Biochemist: The target is a hemerythrin domain-containing protein from Chitinophagaceae.

Target sequence: MKRDEAIAPLSREHHSTLILAQLLKLHAPVYNGLPASVADKITYAREQFNSTIQHHFQQEENMLELTKGINTEMDTLAGEIKNEHRQLTALFNSLDTAADPEKTMDTLANMLQDHIRKEERVLFPLLQQHCTEDQLQQVHKLLH

Starting minibinder: QEEEEFEREAEEKKEAQRALEKAWKKYKETKSKETYDEFIDAYLEFWEEFDGADEFILRIIFN

Structural biologist: Every binding verdict here comes from assessing a predicted interface, so structures and outcomes alike are computed, not measured.

Biochemist: The first candidate carries D37F and I61A. The binder's Asp37, in helix 2, packs and forms a salt bridge with target Arg12; Ile61, in helix 3, grazes target Ile19. Would the complex be more or less stable?

Structural biologist: Less stable, in the prediction, with no reliable pose. Phenylalanine cannot pair with arginine's charge, which may matter, but the two mutations can't be separated. The starting design remains the parent.

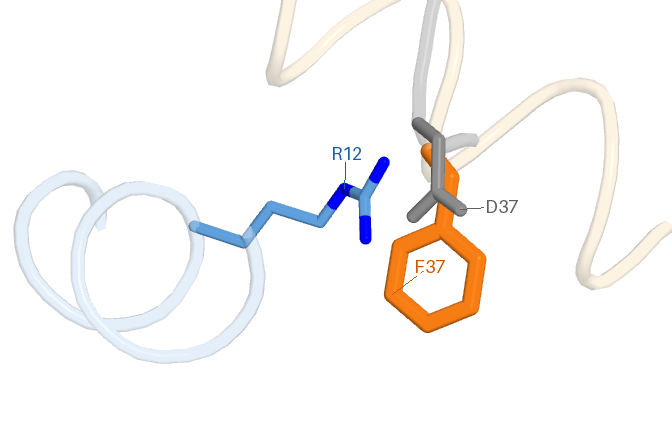
D37F beside target Arg12, with the old side chain gray, the new one orange and target residues blue. Dashes in these pictures mark polar contacts in a single prediction; some don't hold up in repeat predictions, and the text doesn't count them.

Biochemist: Binder Glu55, in helix 3, only brushes target Tyr31. What is your estimate for E55D: does it strengthen, weaken or preserve binding?

Structural biologist: It strengthens it greatly, by this estimate. Asp55 hydrogen-bonds to Tyr31, probably because the shorter side chain holds the same carboxylate in a better position, with less flexibility. This becomes the parent.

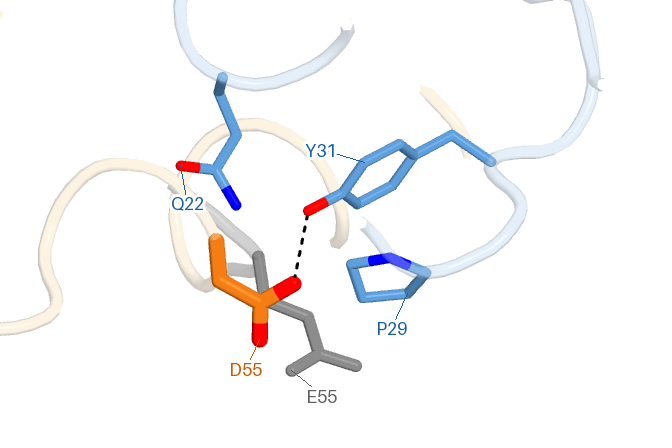
E55D with target Gln22, Pro29 and Tyr31.

Biochemist: Binder Leu44, in helix 2, rests on target His15. Phe62, in helix 3, lies against target Ile19, Asn32 and Leu34, and shares a backbone hydrogen bond with Asn32. True or false: L44R with F62V would outperform the parent.

Structural biologist: False, it is predicted to underperform badly, and no convincing pose emerges. Putting a charge at a packed position and shrinking an aromatic side chain could each be costly.

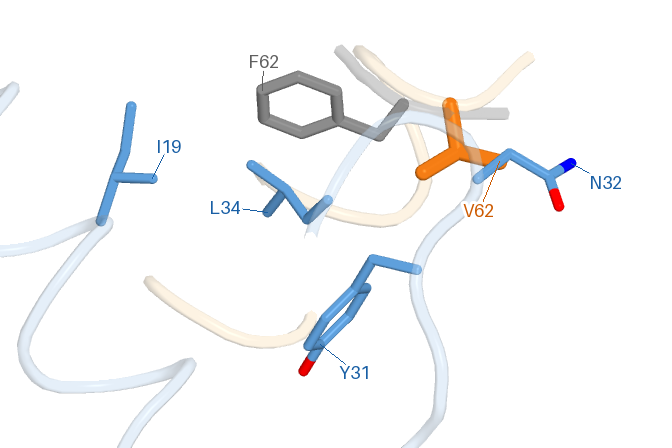
F62V, laid onto the parent's pose, with target Ile19, Tyr31, Asn32 and Leu34.

Biochemist: After F62Y, at that same position by the target's loop, does the binder bind more or less avidly?

Structural biologist: Apparently neither; predicted binding looks unchanged. Tyr62 keeps the backbone bond and the packing on Asn32 and Leu34, though not on Ile19. The hydroxyl seems to add little, and Phe62 stays.

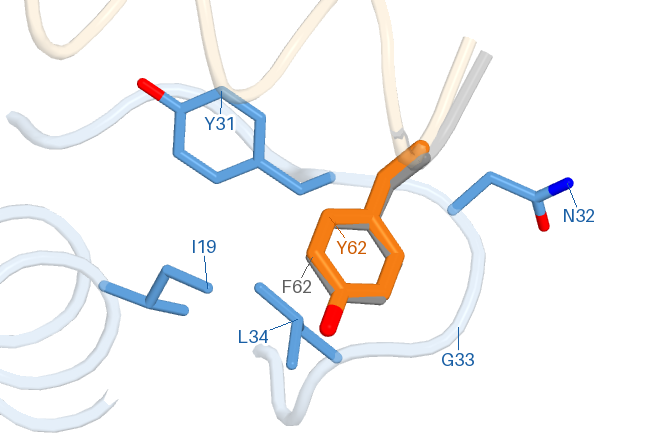
F62Y with target Ile19, Tyr31, Asn32, Gly33 and Leu34.

Biochemist: D37Y replaces the aspartate paired with target Arg12. Y43N replaces a helix 2 tyrosine that covers target His15, Leu18 and Ile19 and hydrogen-bonds to the His15 backbone. Do they weaken or strengthen binding?

Structural biologist: They weaken it sharply in the model. Tyr37 touches Arg12 without a salt bridge, and Asn43 hydrogen-bonds to His15 but gives up the ring's packing. Binder Leu44 picks up target Ser11, while binder Tyr36 and Phe62 lose their hydrogen bonds to target His15 and Asn32. A small polar side chain probably leaves the hydrophobic patch uncovered, though either mutation could contribute.

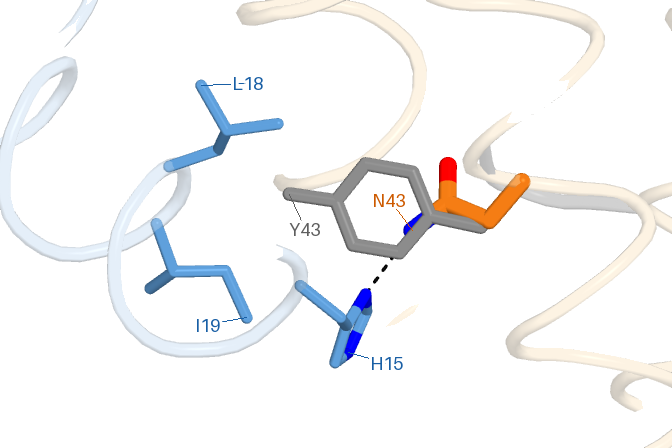
Y43N with target His15, Leu18 and Ile19.

Biochemist: Y43K changes that tyrosine too, alongside L58Y in helix 3, where leucine nestles against target Ile19, Gln22 and Tyr31. Does this candidate hold on more tightly?

Structural biologist: Seemingly not; its predicted grip loosens greatly, leaving no dependable pose. Lysine's charge may be unwelcome on the greasy patch, or tyrosine too bulky at 58.

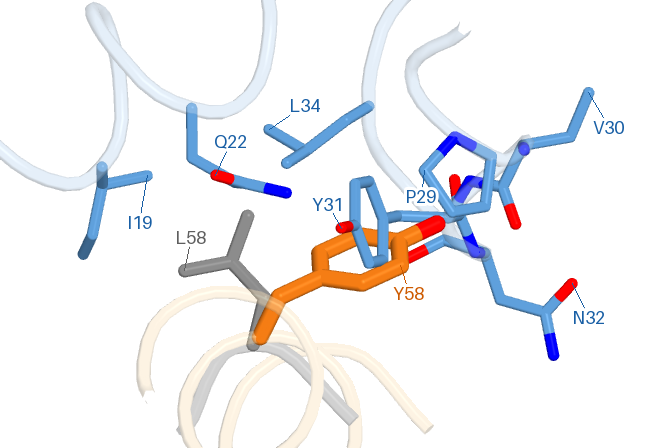
L58Y, laid onto the parent's pose, with target Ile19, Gln22, Pro29, Val30, Tyr31, Asn32 and Leu34.

Biochemist: Binder Trp47, a helical turn beyond Tyr43, lies on target Leu18, Ile116 and Arg117. If Y43N and W47Q went in together, would the complex be more or less stable?

Structural biologist: Far less stable, as computed, and the binder finds no trustworthy placement. Two aromatic rings become amides, which presumably strips away much of the hydrophobic contact.

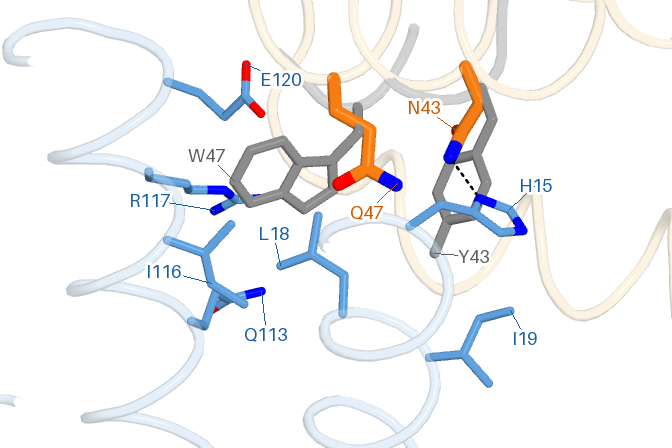
W47Q and Y43N with target His15, Leu18, Ile19, Gln113, Ile116, Arg117 and Glu120.

Biochemist: Binder Leu44 leans on target His15. By your estimate, does L44I strengthen, weaken or preserve binding?

Structural biologist: It strengthens it, by this estimate. Ile44 keeps His15 and also reaches target His14 and Glu120. The size is the same, so branching nearer the backbone probably fits this surface better. L44I joins E55D in the parent.

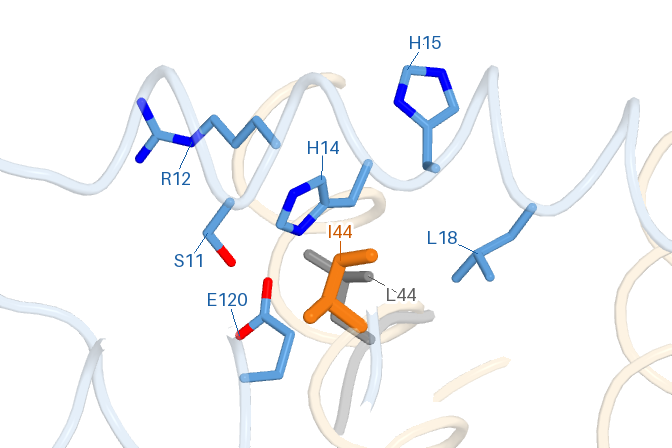
L44I with target Ser11, Arg12, His14, His15, Leu18 and Glu120.

Biochemist: Binder Arg59, in helix 3, skims target Pro29 and Tyr31, while Phe62 still contacts Ile19, Asn32 and Leu34. True or false: R59K with F62G would beat the parent.

Structural biologist: False, it is expected to fall far short. Lys59 makes no lasting contact, and Gly62 keeps only a backbone hydrogen bond to Asn32. Binder Tyr43 also loses its bond to target His15. I suspect the missing ring, although neither mutation is isolated.

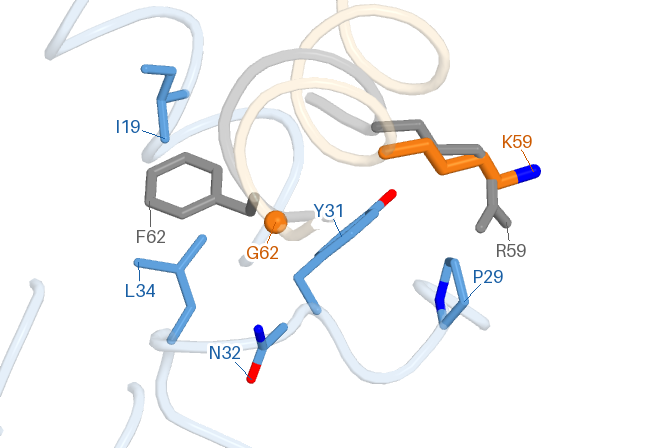
F62G and R59K with target Ile19, Pro29, Tyr31, Asn32 and Leu34.

Biochemist: Binder Tyr43 both bonds to the target's His15 backbone and packs on His15, Leu18 and Ile19. After Y43F, is binding more or less avid?

Structural biologist: Less avid, the prediction suggests. Phe43 keeps the packing but has no hydroxyl for the hydrogen bond, so that bond appears useful in this parent.

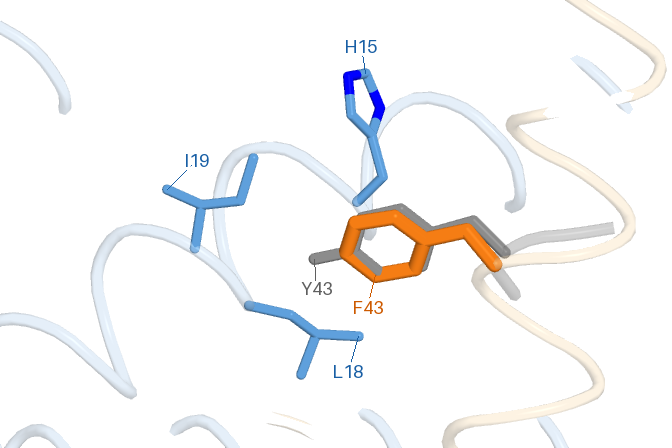
Y43F with target His15, Leu18 and Ile19.

Biochemist: Binder Trp47 now contacts target Leu18, Gln113, Ile116 and Arg117. Does W47F weaken or strengthen binding?

Structural biologist: It weakens predicted binding severely, with no credible pose to inspect. The smaller ring may not fill the space as this parent sits, so Trp47 stays.

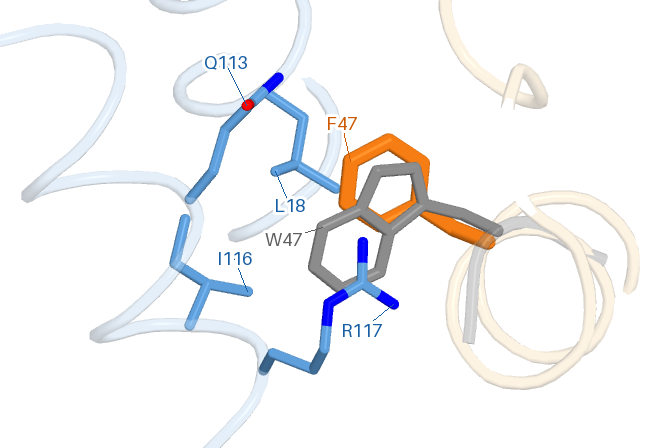
W47F, laid onto the parent's pose, with target Leu18, Gln113, Ile116 and Arg117.

Biochemist: Binder Ile40, in helix 2, sits against target Arg12 and His15. Asp54, in helix 3, touches target Gln22 and hydrogen-bonds to Gln113. With I40F and D54G, is the hold tighter?

Structural biologist: Seemingly not; the modelled grip is much looser. Gly54 hardly reaches Gln22. Phe40 adds target Ser11, and binder Phe39 meets His15, but binder Tyr36 loses its bond to His15, Asp37 its packing on Arg12, and Asp41 its salt bridge to Arg12. The larger ring may displace its neighbours, and glycine may loosen the helix.

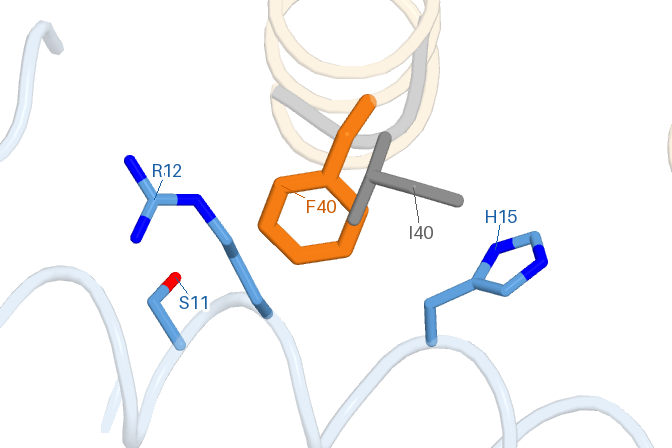
I40F with target Ser11, Arg12 and His15.

Biochemist: Binder Glu45, in helix 2, just grazes target Met1, and Leu58 packs against Ile19, Gln22 and Tyr31. Would E45S with L58Y make the complex more or less stable?

Structural biologist: Much less stable, by prediction. Ser45 remains peripheral. Tyr58 keeps the packing and hydrogen-bonds to the backbone of target Leu18 and Ile19, but binder Asp55 loses its bond to Tyr31. Both candidates with L58Y fare poorly, hinting at crowding, though each has a second mutation.

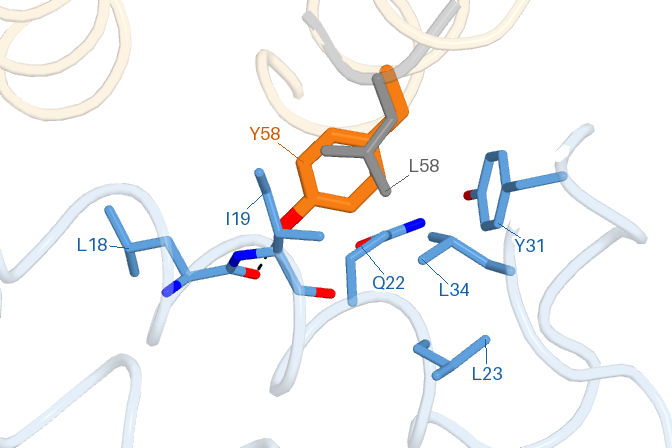
L58Y with target Leu18, Ile19, Gln22, Leu23, Tyr31 and Leu34.

Biochemist: Next come Y43F and D54M, replacing the tyrosine bonded to target His15 and the aspartate that meets target Gln22 and Gln113. What is your estimate: stronger, weaker or preserved binding?

Structural biologist: Stronger, by this estimate. Both hydrogen bonds go, and binder Ile44 slips off target Glu120. But Phe43 keeps its packing, and Met54 spreads across target Leu18, Ile19 and Gln22. Since Y43F alone hurts this same parent, the gain probably comes from methionine covering that hydrophobic patch, perhaps in concert with Phe43. Both enter the parent.

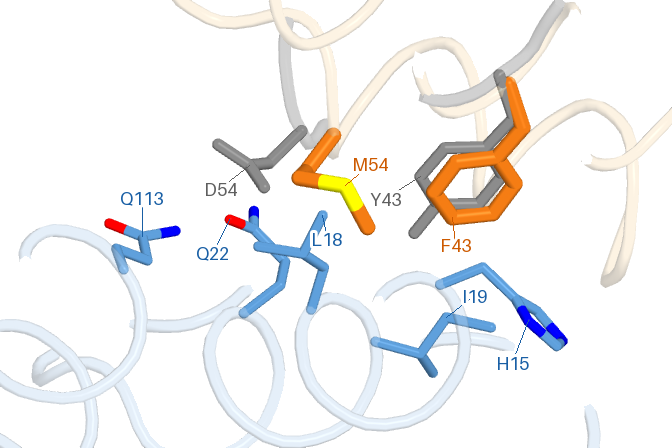
Y43F and D54M with target His15, Leu18, Ile19, Gln22 and Gln113.

Biochemist: Binder Leu58 still lies against target Ile19, Gln22 and Tyr31. True or false: L58M would outperform the parent.

Structural biologist: False, the two are predicted to tie. Flexible Met58 keeps the same partners. Binder Asp55 switches its hydrogen bond from Tyr31 to Gln22, and Phe62 gains Tyr31. Near target Arg12, binder Asp37 loses its salt bridge while Lys33's like charge moves away. These shifts may cancel; the parent keeps leucine.

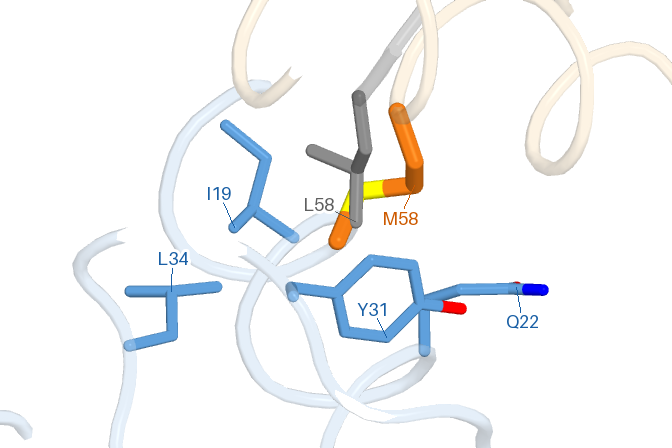
L58M with target Ile19, Gln22, Tyr31 and Leu34.

Biochemist: Binder Asp41, in helix 2, forms a salt bridge with target Arg12, and Phe62 now rests on Ile19 and Leu34. After D41R and F62M, is binding more or less avid?

Structural biologist: Less avid, it seems from the model. Arg41 has no steady partner, and Met62 lies along target Asn32, Gly33 and Leu34, off Ile19. Reversing the charge near Arg12 is a plausible cause, but so is losing the ring.

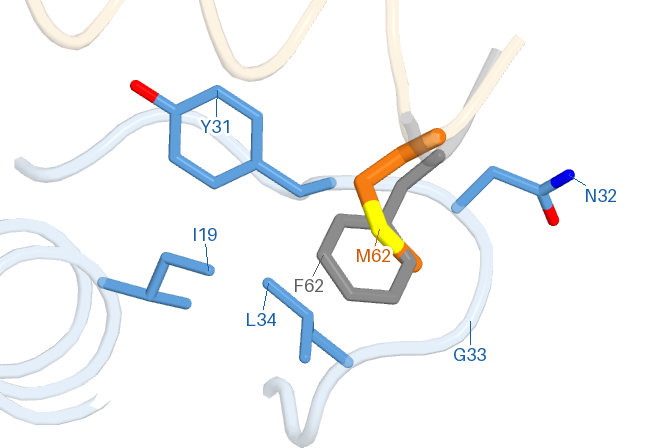
F62M with target Ile19, Tyr31, Asn32, Gly33 and Leu34.

Biochemist: Take L58M, at the position facing target Ile19, Gln22 and Tyr31, with I61V, where isoleucine brushes Ile19. Does the pair weaken or strengthen binding?

Structural biologist: Neither; predicted binding is steady. Val61 has no persistent contact, and the other shifts match L58M alone, so this trim at the edge appears harmless. The parent is unchanged.

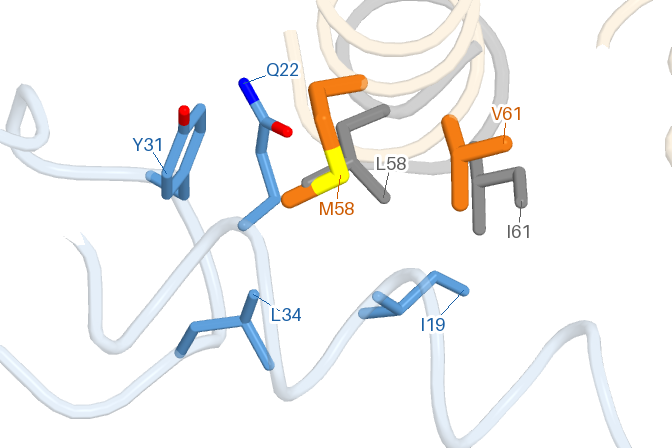
L58M and I61V with target Ile19, Gln22, Tyr31 and Leu34.

Biochemist: Now combine L58M, at that same site, with W47F. The binder's tryptophan currently packs on target Leu18, Ile116 and Arg117, with a backbone hydrogen bond to Arg117. Does this candidate hold on more tightly?

Structural biologist: Seemingly yes, in the prediction. Phe47 retains those contacts and adds target Gln113, while Met58 keeps leucine's partners. Binder Asp51, in the loop between helices 2 and 3, gains salt bridges to target Arg117 and Arg121, and Ile44 regains Glu120. Binder Lys33 moves away from target Arg12, and Asp55 loses its bond to Tyr31.

L58M alone is neutral, and W47F alone is very harmful in an earlier parent, so context matters. Perhaps the smaller ring lets the binder settle closer once Phe43, Met54 and Met58 are present, but the contacts don't fully explain the reversal. Both mutations are kept.

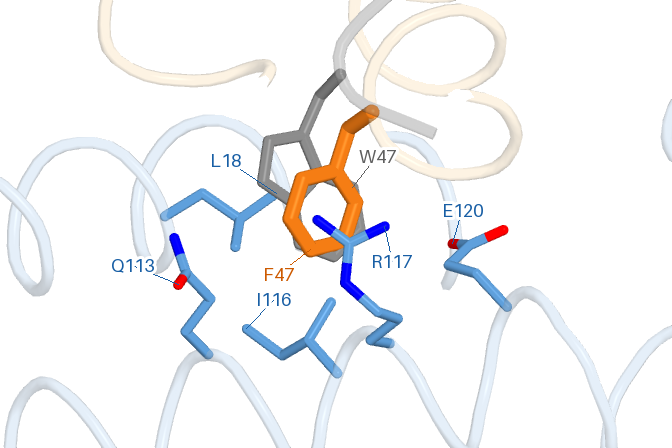
W47F with target Leu18, Gln113, Ile116, Arg117 and Glu120.

Biochemist: Which design is best overall?

Structural biologist: That one, carrying Y43F, L44I, W47F, D54M, E55D and L58M. It has a confidently modelled interface and is predicted to bind far better than the start.

Final sequence: QEEEEFEREAEEKKEAQRALEKAWKKYKETKSKETYDEFIDAFIEFFEEFDGAMDFIMRIIFN

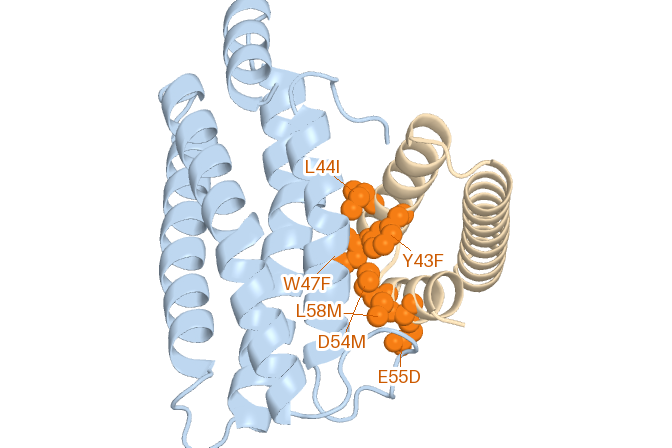
The final complex, with the target pale blue, the binder pale orange and side chains that differ from the start as orange spheres.

Biochemist: What does this target want from a binder?

Structural biologist: The predictions favor hydrophobic cover for target His15, Leu18, Ile19 and Ile116: aromatic rings at binder positions 43 and 47, isoleucine at 40 and 44, methionine at 54, and leucine or methionine at 58. Which ring suits 43 and 47 seems to depend on their neighbours. Phenylalanine or tyrosine at 62 covers the target's loop around Leu34.

Around that core, they favor aspartates at binder positions 37 and 41 facing target Arg12, at 51 facing Arg117 and Arg121, and at 55 near Gln22 and Tyr31. Binder Tyr36 hydrogen-bonds to target His15, and Glu48 rests against Glu120 and Arg121.

They disfavor candidates with charges or small polar side chains in the core, bulky rings at 40 or 58, small residues at 62, or fewer acids near Arg12. Most of those warnings come from paired mutations, so the blame on any single position remains an inference.